# Side-chain replacements in a minibinder against a potassium channel RCK domain

The target is the RCK N-terminal domain of human calcium-activated potassium channel subunit alpha-1.

Target sequence: SGHVVVCIFGDVSSALIGLRNLVMPLRASNFHYHELKHIVFVGSIEYLKREWETLHNFPKVSILPGTPLSRADLRAVNINLCDMCVILSANQNNIDDTSLQDKECILASLNIKSMQFDDSIGVLQANSQGFTPPGMDRSSPDNSP

Starting minibinder: GPPRRYNVVLPDGRRFSLDAETARLLITALRDVDAVVIMRPDGEVLEIRLNPEEKRRFFRQLQ

Computed backbone of the complex, before any changes:
Amino acid sequence: SGHVVVCIFGDVSSALIGLRNLVMPLRASNFHYHELKHIVFVGSIEYLKREWETLHNFPKVSILPGTPLSRADLRAVNINLCDMCVILSANQNNIDDTSLQDKECILASLNIKSMQFDDSIGVLQANSQGFTPPGMDRSSPDNSP
Amino acid sequence: GPPRRYNVVLPDGRRFSLDAETARLLITALRDVDAVVIMRPDGEVLEIRLNPEEKRRFFRQLQ
């Protein structure tokens, strides 16, 4: 069933976004506990520890210390099963559009799309072998091992 | 009846028809950050960046 993954780029020096403000609307209907979606935050422990002071008060909220650029971390939160993925940056470099902040969010979104594609190809090719070579290519019907 | 949809109009003229949950998350995030990406499993991707002047206009329009 669908959960929400929130990917956060931020470090020890980042000003807090105030993640409680994102969670409160999703928890306004506490009378329907079985309908609450799990929310998992992925980001640096240095940033998430500071947000956790308010986040731990909400039901069905958890954190995974890591980076949204890591396929292993995204796999650990079952990114392919989520109802929604939100990608945010707490970094304060926003004067020019060449900032690292924009690149990180774009790379994370591409990484997530790529994981969804790779999983689809793996299922389609999983008959006699369970493995697909790196760099899987969908353009050839003779791509079977 | 059909689920309520919200029309969100950005200062650059882009328009989105969003469900209530997505609209609330987008609006809430933009109060505190300049850029947000929202991805849904059906492949829908919202990539929004507003500079401070655009944010002021956006939230004024929501009044």

All structures and binding outcomes here are computed predictions, and none has been measured experimentally.

## Mutant 1: D34Q+M39Y+R40K

In the binder's third strand, M39 pairs its backbone with target C85 and rests against target S109, I112 and K113. Binder R40 grazes target D83, while loop residue D34 has no lasting partner. The replacements are predicted to be very harmful. No reliable bound arrangement emerges; tyrosine may be too bulky at 39, but its effect is not isolated.

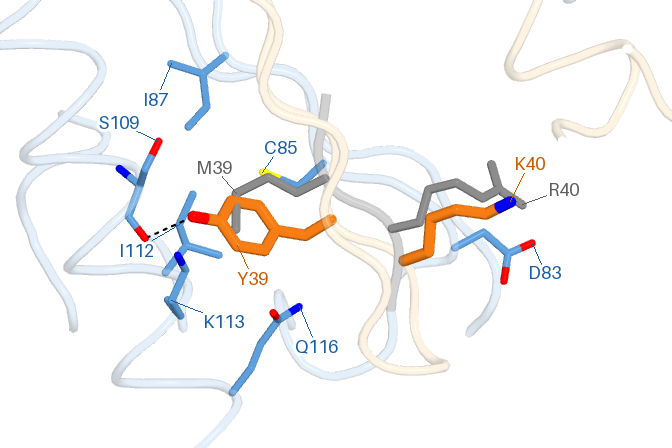
M39Y and R40K near target D83, C85 and I112, with old side chains gray, new ones orange and target residues blue. These views use one predicted model apiece and draw its polar contacts as dashes; the text counts only contacts that most of the models share.

## Mutant 2: T22K+V36E+P41Q+P52E

Binder V36 lies against target L88, P41 meets target D83, and T22 skims target M84; P52 makes no regular contact. Predicted binding is much weaker than for the starting design. The model cannot place this binder with confidence, plausibly because burying glutamate against a leucine is costly.

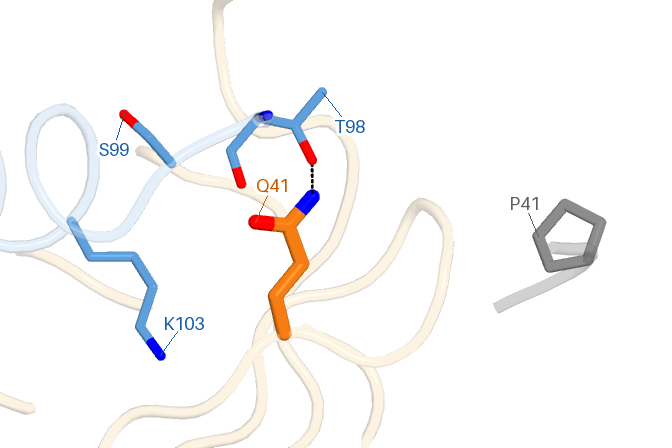
P41Q with target T98, S99 and K103, the old binder overlaid on the new pose.

## Mutant 3: V37Y+P41E+R49Q

Binder V37 pairs with target I87, P41 touches target D83, and R49, in the fourth strand, forms a salt bridge with target D102. This mutant is less likely to bind, by the model. Its placement is uncertain, but adding an acid and removing a base may suit those aspartates poorly.

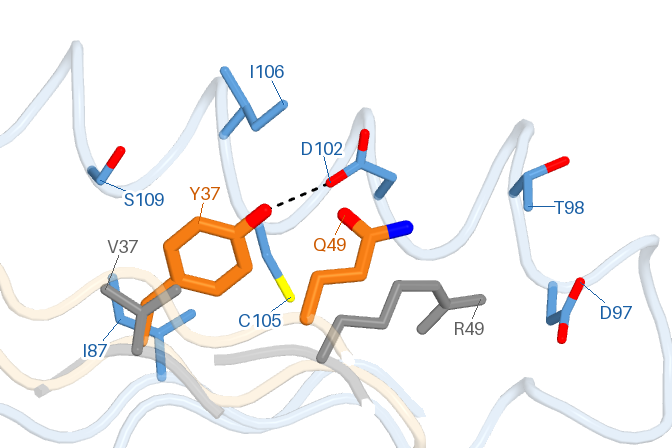
V37Y and R49Q with target I87, D102 and I106.

## Mutant 4: V33R+P41E+E53D

The binder's loop residues V33 and P41 touch target I17 and D83 respectively, while E53 has no stable contact. The combination is predicted to diminish binding. R33 trades target I17 for hydrogen bonds to target Q92 and the S89 backbone. E41 gains a backbone hydrogen bond with target D83 but brings like charges together, which may outweigh that gain.

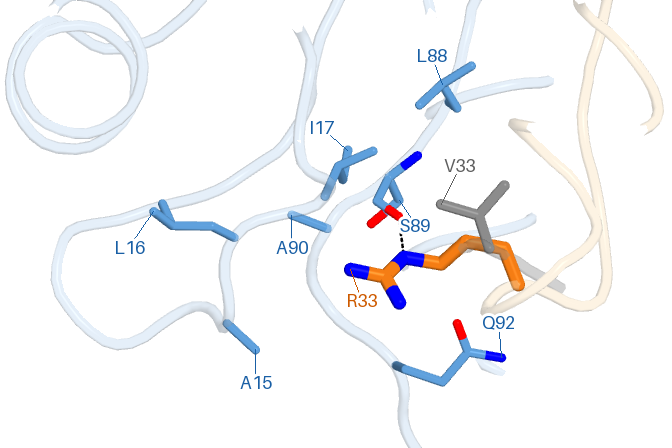
V33R among target I17, S89, A90 and Q92.

## Mutant 5: T22K+A29P+P41E

In the binder's first helix, T22 brushes target M84 and A29 brushes target L22 and L88; P41 sits against target D83. Predicted binding is weaker. There is no trustworthy complex to inspect, though proline could disrupt the helix and glutamate could repel target D83.

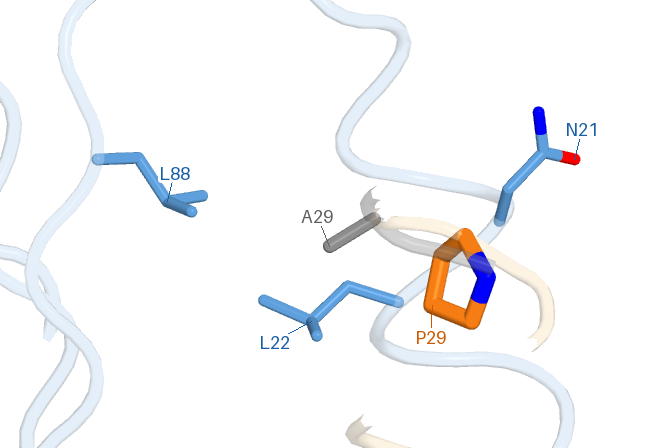
A29P beside target N21, L22 and L88.

## Mutant 6: A35V+V36M+I38M+R49T

Along the binder's third strand, A35 lightly contacts target I87, L88 and D102, V36 meets target L88, and I38 covers target M84 and V86. Binder R49 bridges to target D102. These replacements are predicted to diminish binding sharply. No convincing complex forms, perhaps because larger side chains crowd the strand while threonine gives up the salt bridge.

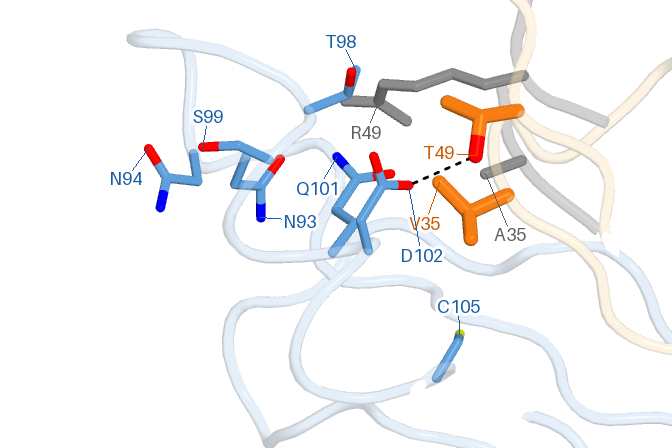
A35V and R49T near target T98, D102 and C105.

## Mutant 7: L25F+V33L+M39N

Binder L25, in the first helix, nestles against target L22 and M84. V33 touches target I17, and M39 reaches the patch around target I112. The model makes this mutant far less likely to bind. Its position is unresolved; crowding by phenylalanine and lost methionine packing are both possible causes.

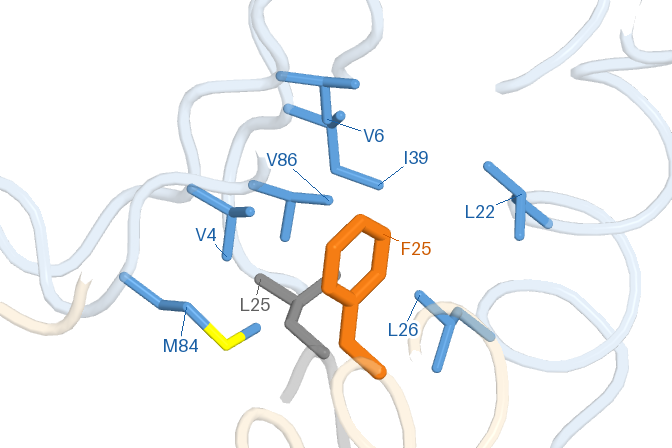
L25F with target L22, L26 and M84, the old binder overlaid on the new pose.

## Mutant 8: I38W+P41N+R49N

Binder I38 contacts target M84 and V86, P41 target D83, and R49 target D102. The set is predicted to be harmless but brings no gain, so the starting design stays. The binder shifts: W38 takes on the former role of M39, pairing with target C85 and lying against target S109, I112 and K113. Neither asparagine holds a contact, but new salt bridges from binder D19 and E21 may compensate.

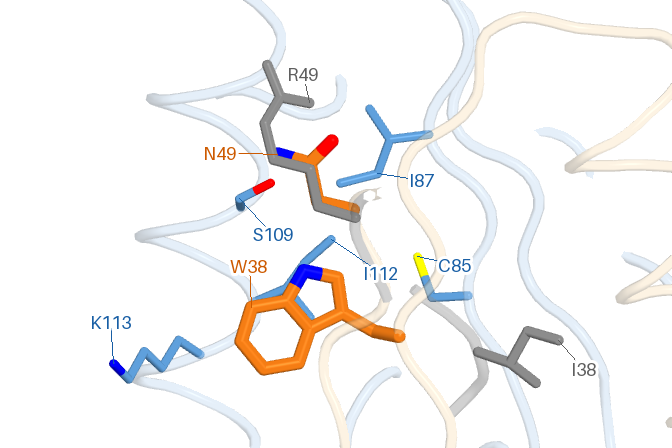
I38W and R49N with target C85, I112 and K113, the old binder overlaid on the new pose.

## Mutant 9: T22M+I38L+M39T

Binder T22 skims target M84, I38 covers target M84 and V86, and M39 pairs with target C85 while reaching target I112. Predicted binding is far weaker. Without a dependable structure the cause is unclear, although reshaping adjacent strand residues could loosen their packing.

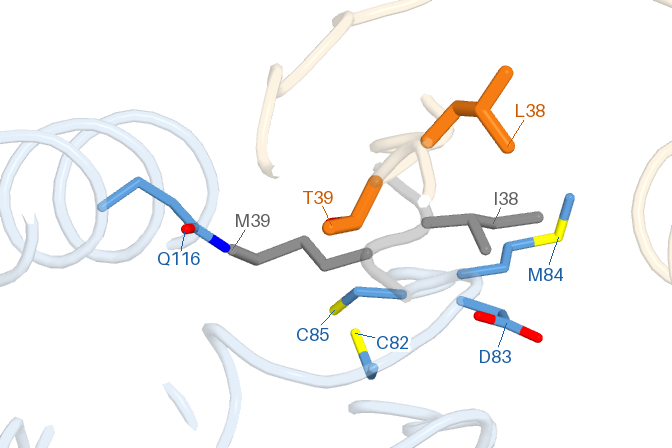
M39T and I38L with target D83, M84 and C85, the old binder overlaid on the new pose.

## Mutant 10: A35R+M39T+P41R

Binder A35 only grazes target I87, L88 and D102. M39 lies on the patch around target I112, and P41 rests on target D83. Together the replacements are predicted to boost binding greatly, and this becomes the best design so far.

R35 forms a salt bridge with target D102 and lies along target C105 and I106. R41 makes a salt bridge and a backbone hydrogen bond with target D83, and also bonds to the target L81 backbone. T39 keeps only the pairing with target C85. The arginines probably anchor both ends of the strand at acidic sites. M39T also appears in mutant 9, so it does not guarantee a gain.

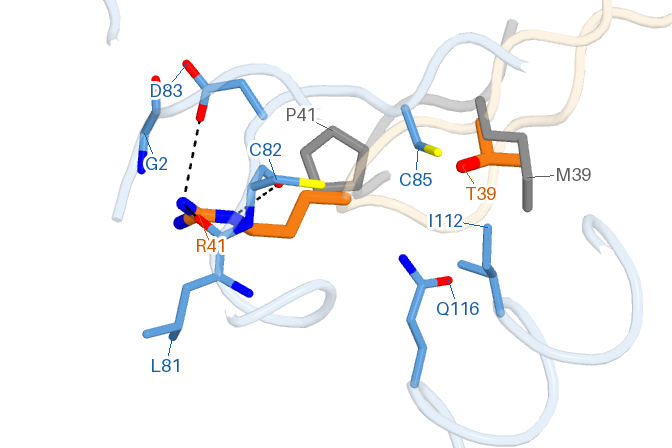
M39T and P41R near target L81, D83 and C85.

## Mutant 11: R35A+T39M+R41P+N51S

Binder R35 and R41 bridge to target D102 and D83, and T39 pairs with target C85. All three revert, while the noncontacting N51 becomes serine. Predicted binding is much weaker than for mutant 10. M39 regains its packing, but the arginine contacts vanish, as does the salt bridge from binder R49. Methionine apparently cannot make up for those losses.

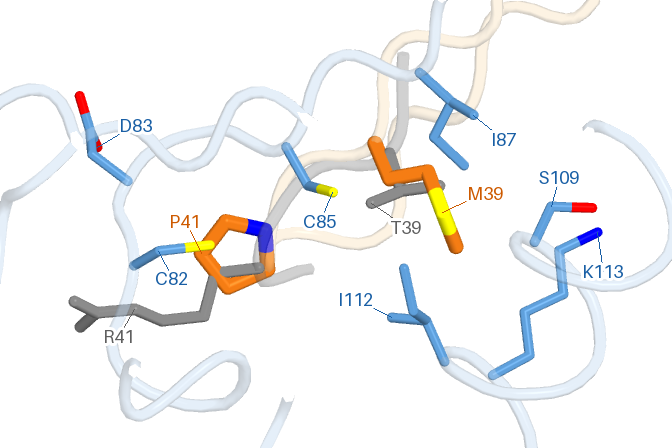
T39M and R41P near target D83, C85 and I112.

## Mutant 12: P2S+V36E+T39F+R41E

Binder V36 touches target L88, T39 pairs with target C85, and R41 holds target L81 and D83; P2 has no regular partner. The changes are predicted to be severely harmful. The model finds no clear docking, plausibly because one glutamate would face a leucine and the other an aspartate.

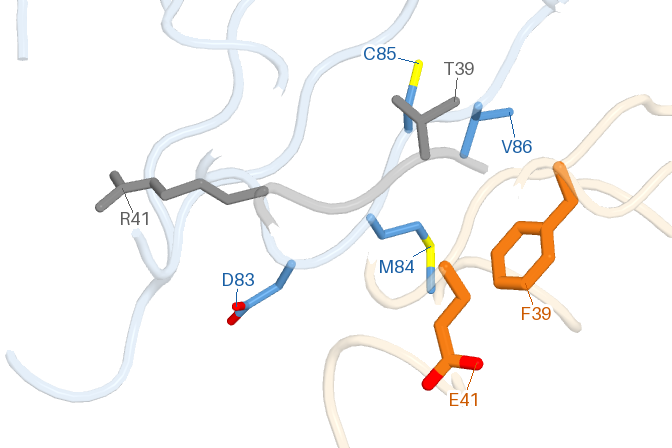
R41E and T39F with target D83 through V86, the old binder overlaid on the new pose.

## Mutant 13: V36E+T39F+R41E

The same replacements are made opposite target L88, C85 and D83, with binder P2 retained. Predicted binding is again far weaker, and the placement remains unreliable. P2S is therefore unnecessary for the loss, though the other three cannot be separated.

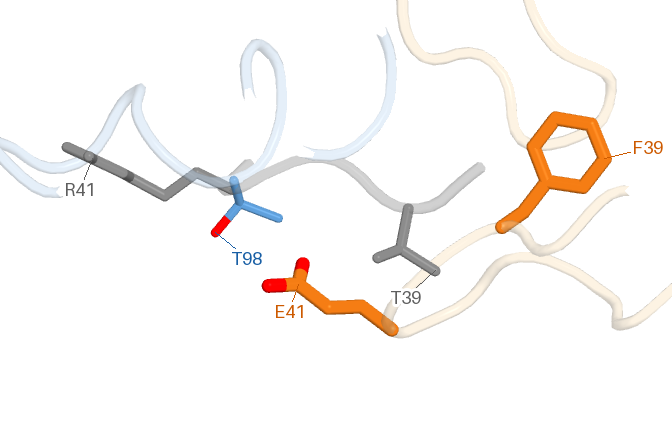
R41E and T39F with target T98, the old binder overlaid on the new pose.

## Mutant 14: L25V+D32G+D34N

Binder L25 contacts target L22, L26 and M84. D32, at the helix end, brushes target I17, G18 and N21, and D34 lacks a steady partner. Predicted binding is slightly stronger, making this the best design so far. V25 fits against target L26, M84 and V86, while binder R40 gains a salt bridge to target D83. G32 and N34 make little or no contact, so repacking or reduced negative charge may explain the small gain.

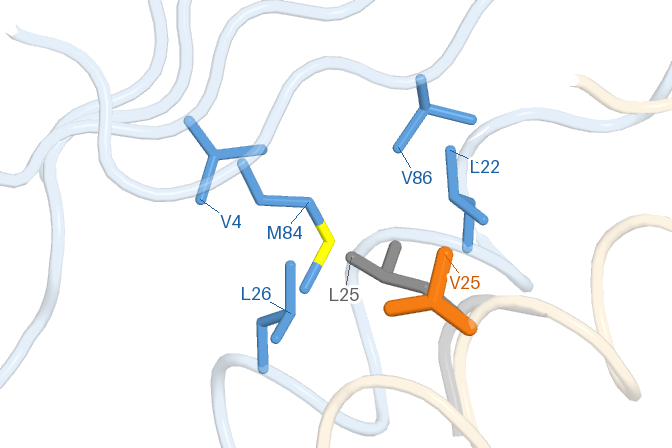
L25V among target L22, L26, M84 and V86.

## Mutant 15: Y6W+V9T+L46I

Y6 and V9 lie in the binder's first strand and L46 in its fourth, none consistently touching the target. Predicted binding is essentially unchanged, and the replacements are not kept. The new residues also stay off the interface. Elsewhere, binder R35 loses its salt bridge but gains packing on target I106, and N34 bonds to target N94, changes that may cancel.

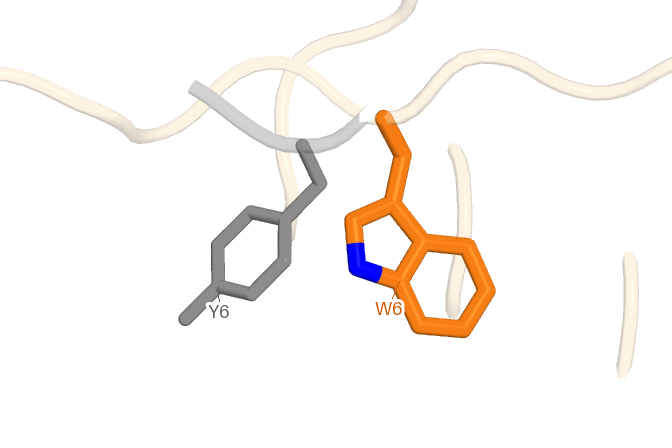
Y6W, with no target residue near enough to draw.

## Mutant 16: L26A+T28A+D42S+P52A

In the binder's first helix, T28 lightly touches target N21, L22 and P25; binder L26, D42 and P52 have no persistent contacts. This mutant is more likely to bind, by the model, and becomes the best design so far. A28 settles against target P25, while the others remain unengaged. Contacts explain little here, though alanine's preference for helices and the removal of another acid may contribute.

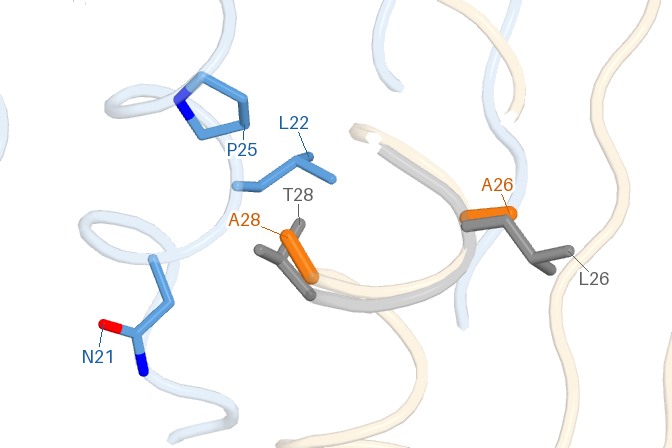
T28A and L26A with target N21, L22 and P25.

## Mutant 17: A29I+R35I+T39V+R40V

Binder R35 and R40 form salt bridges with target D102 and D83, A29 skims target L22 and L88, and T39 pairs with target C85. The replacements are predicted to diminish binding greatly. I29 presses against both leucines, I35 meets target Q92 and D102, and V39 reaches target I112, but both salt bridges disappear. These branched hydrophobic side chains seem a poor exchange for the polar contacts.

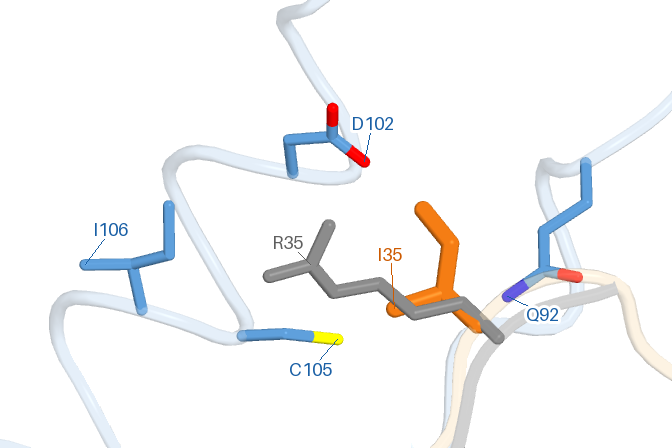
R35I near target Q92, D102, C105 and I106.

## Mutant 18: T22V+V37F+R41L

Binder T22 grazes target M84, V37 pairs with target I87, and R41 hydrogen-bonds to target L81 and D83. Predicted binding is much weaker. F37 adds contacts with target C105 and I106, but L41 loses the hydrogen bonds. Binder E21 also loses its salt bridge to target K37, and I38 leaves target V86. The ring may unsettle the strand, which would fit the loss seen with V37Y in mutant 3.

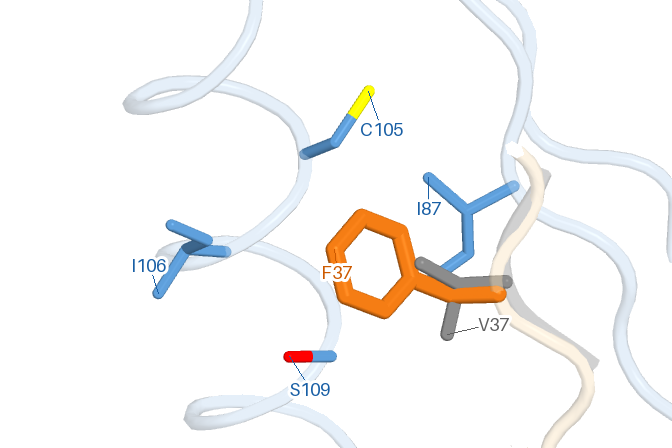
V37F beside target I87, C105, I106 and S109.

## Mutant 19: R35Q+R40F+R41V

Binder R35 engages target D102 and C105, R40 target D83 and M84, and R41 target L81 and D83. Replacing all three is predicted to be harmless, with no advantage, so the changes are not carried forward. Q35 hydrogen-bonds to target Q92, F40 lies on target M84 and bonds through its backbone to target Q116, and V41 makes only glancing contacts. The first helix also gains packing. The arginines thus appear dispensable when other interactions compensate.

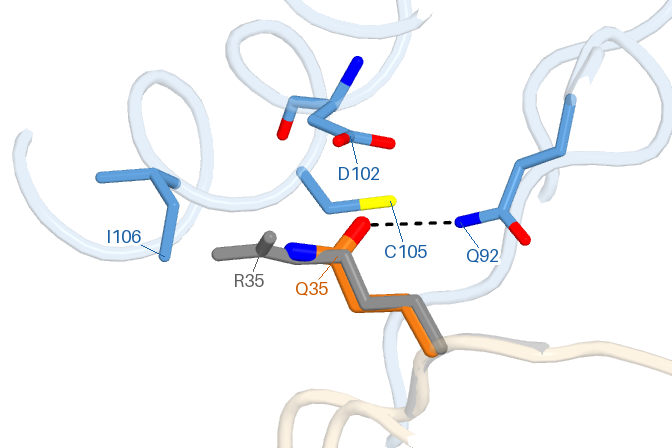
R35Q near target Q92, D102, C105 and I106.

## The resulting design

The overall best is mutant 16, which carries L25V+L26A+T28A+D32G+D34N+A35R+M39T+P41R+D42S+P52A. Its interface is modelled with confidence, and its predicted binding is far stronger than the starting design's.

Final sequence: GPPRRYNVVLPDGRRFSLDAETARVAIAALRGVNRVVITRRSGEVLEIRLNAEEKRRFFRQLQ

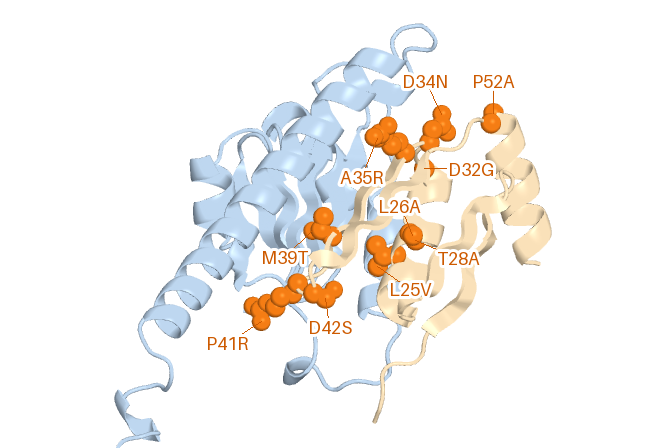
The whole final complex, with the target pale blue, the binder pale orange and side chains that differ from the start as orange spheres.

## What this target wants from a binder

The predictions favor a binder strand whose backbone pairs with target I87 and C85 through positions 37 and 39, with loop position 41 extending the pairing to target D83. Compact hydrophobic side chains at binder 36, 37 and 38 cover target L88, I87, V86 and M84, and threonine suffices at 39 in this setting. Alongside, small nonpolar residues at helix positions 25 and 28 meet target L22, P25, L26 and M84, while binder V33 covers target I17 and E21 bridges to target K37.

Around that core, the predictions favor arginines at binder 35 and 49 facing target D102, and at 40 and 41 near target D83. Glutamine at 35 with phenylalanine at 40 and valine at 41 is a comparable modelled alternative.

They disfavor combinations containing glutamate at binder 36 or 41, aromatic rings at 37 or 39, or proline at helix position 29. Every mutant changes several residues, so these preferences are inferences from combinations, and extra hydrophobic contact alone does not ensure stronger predicted binding.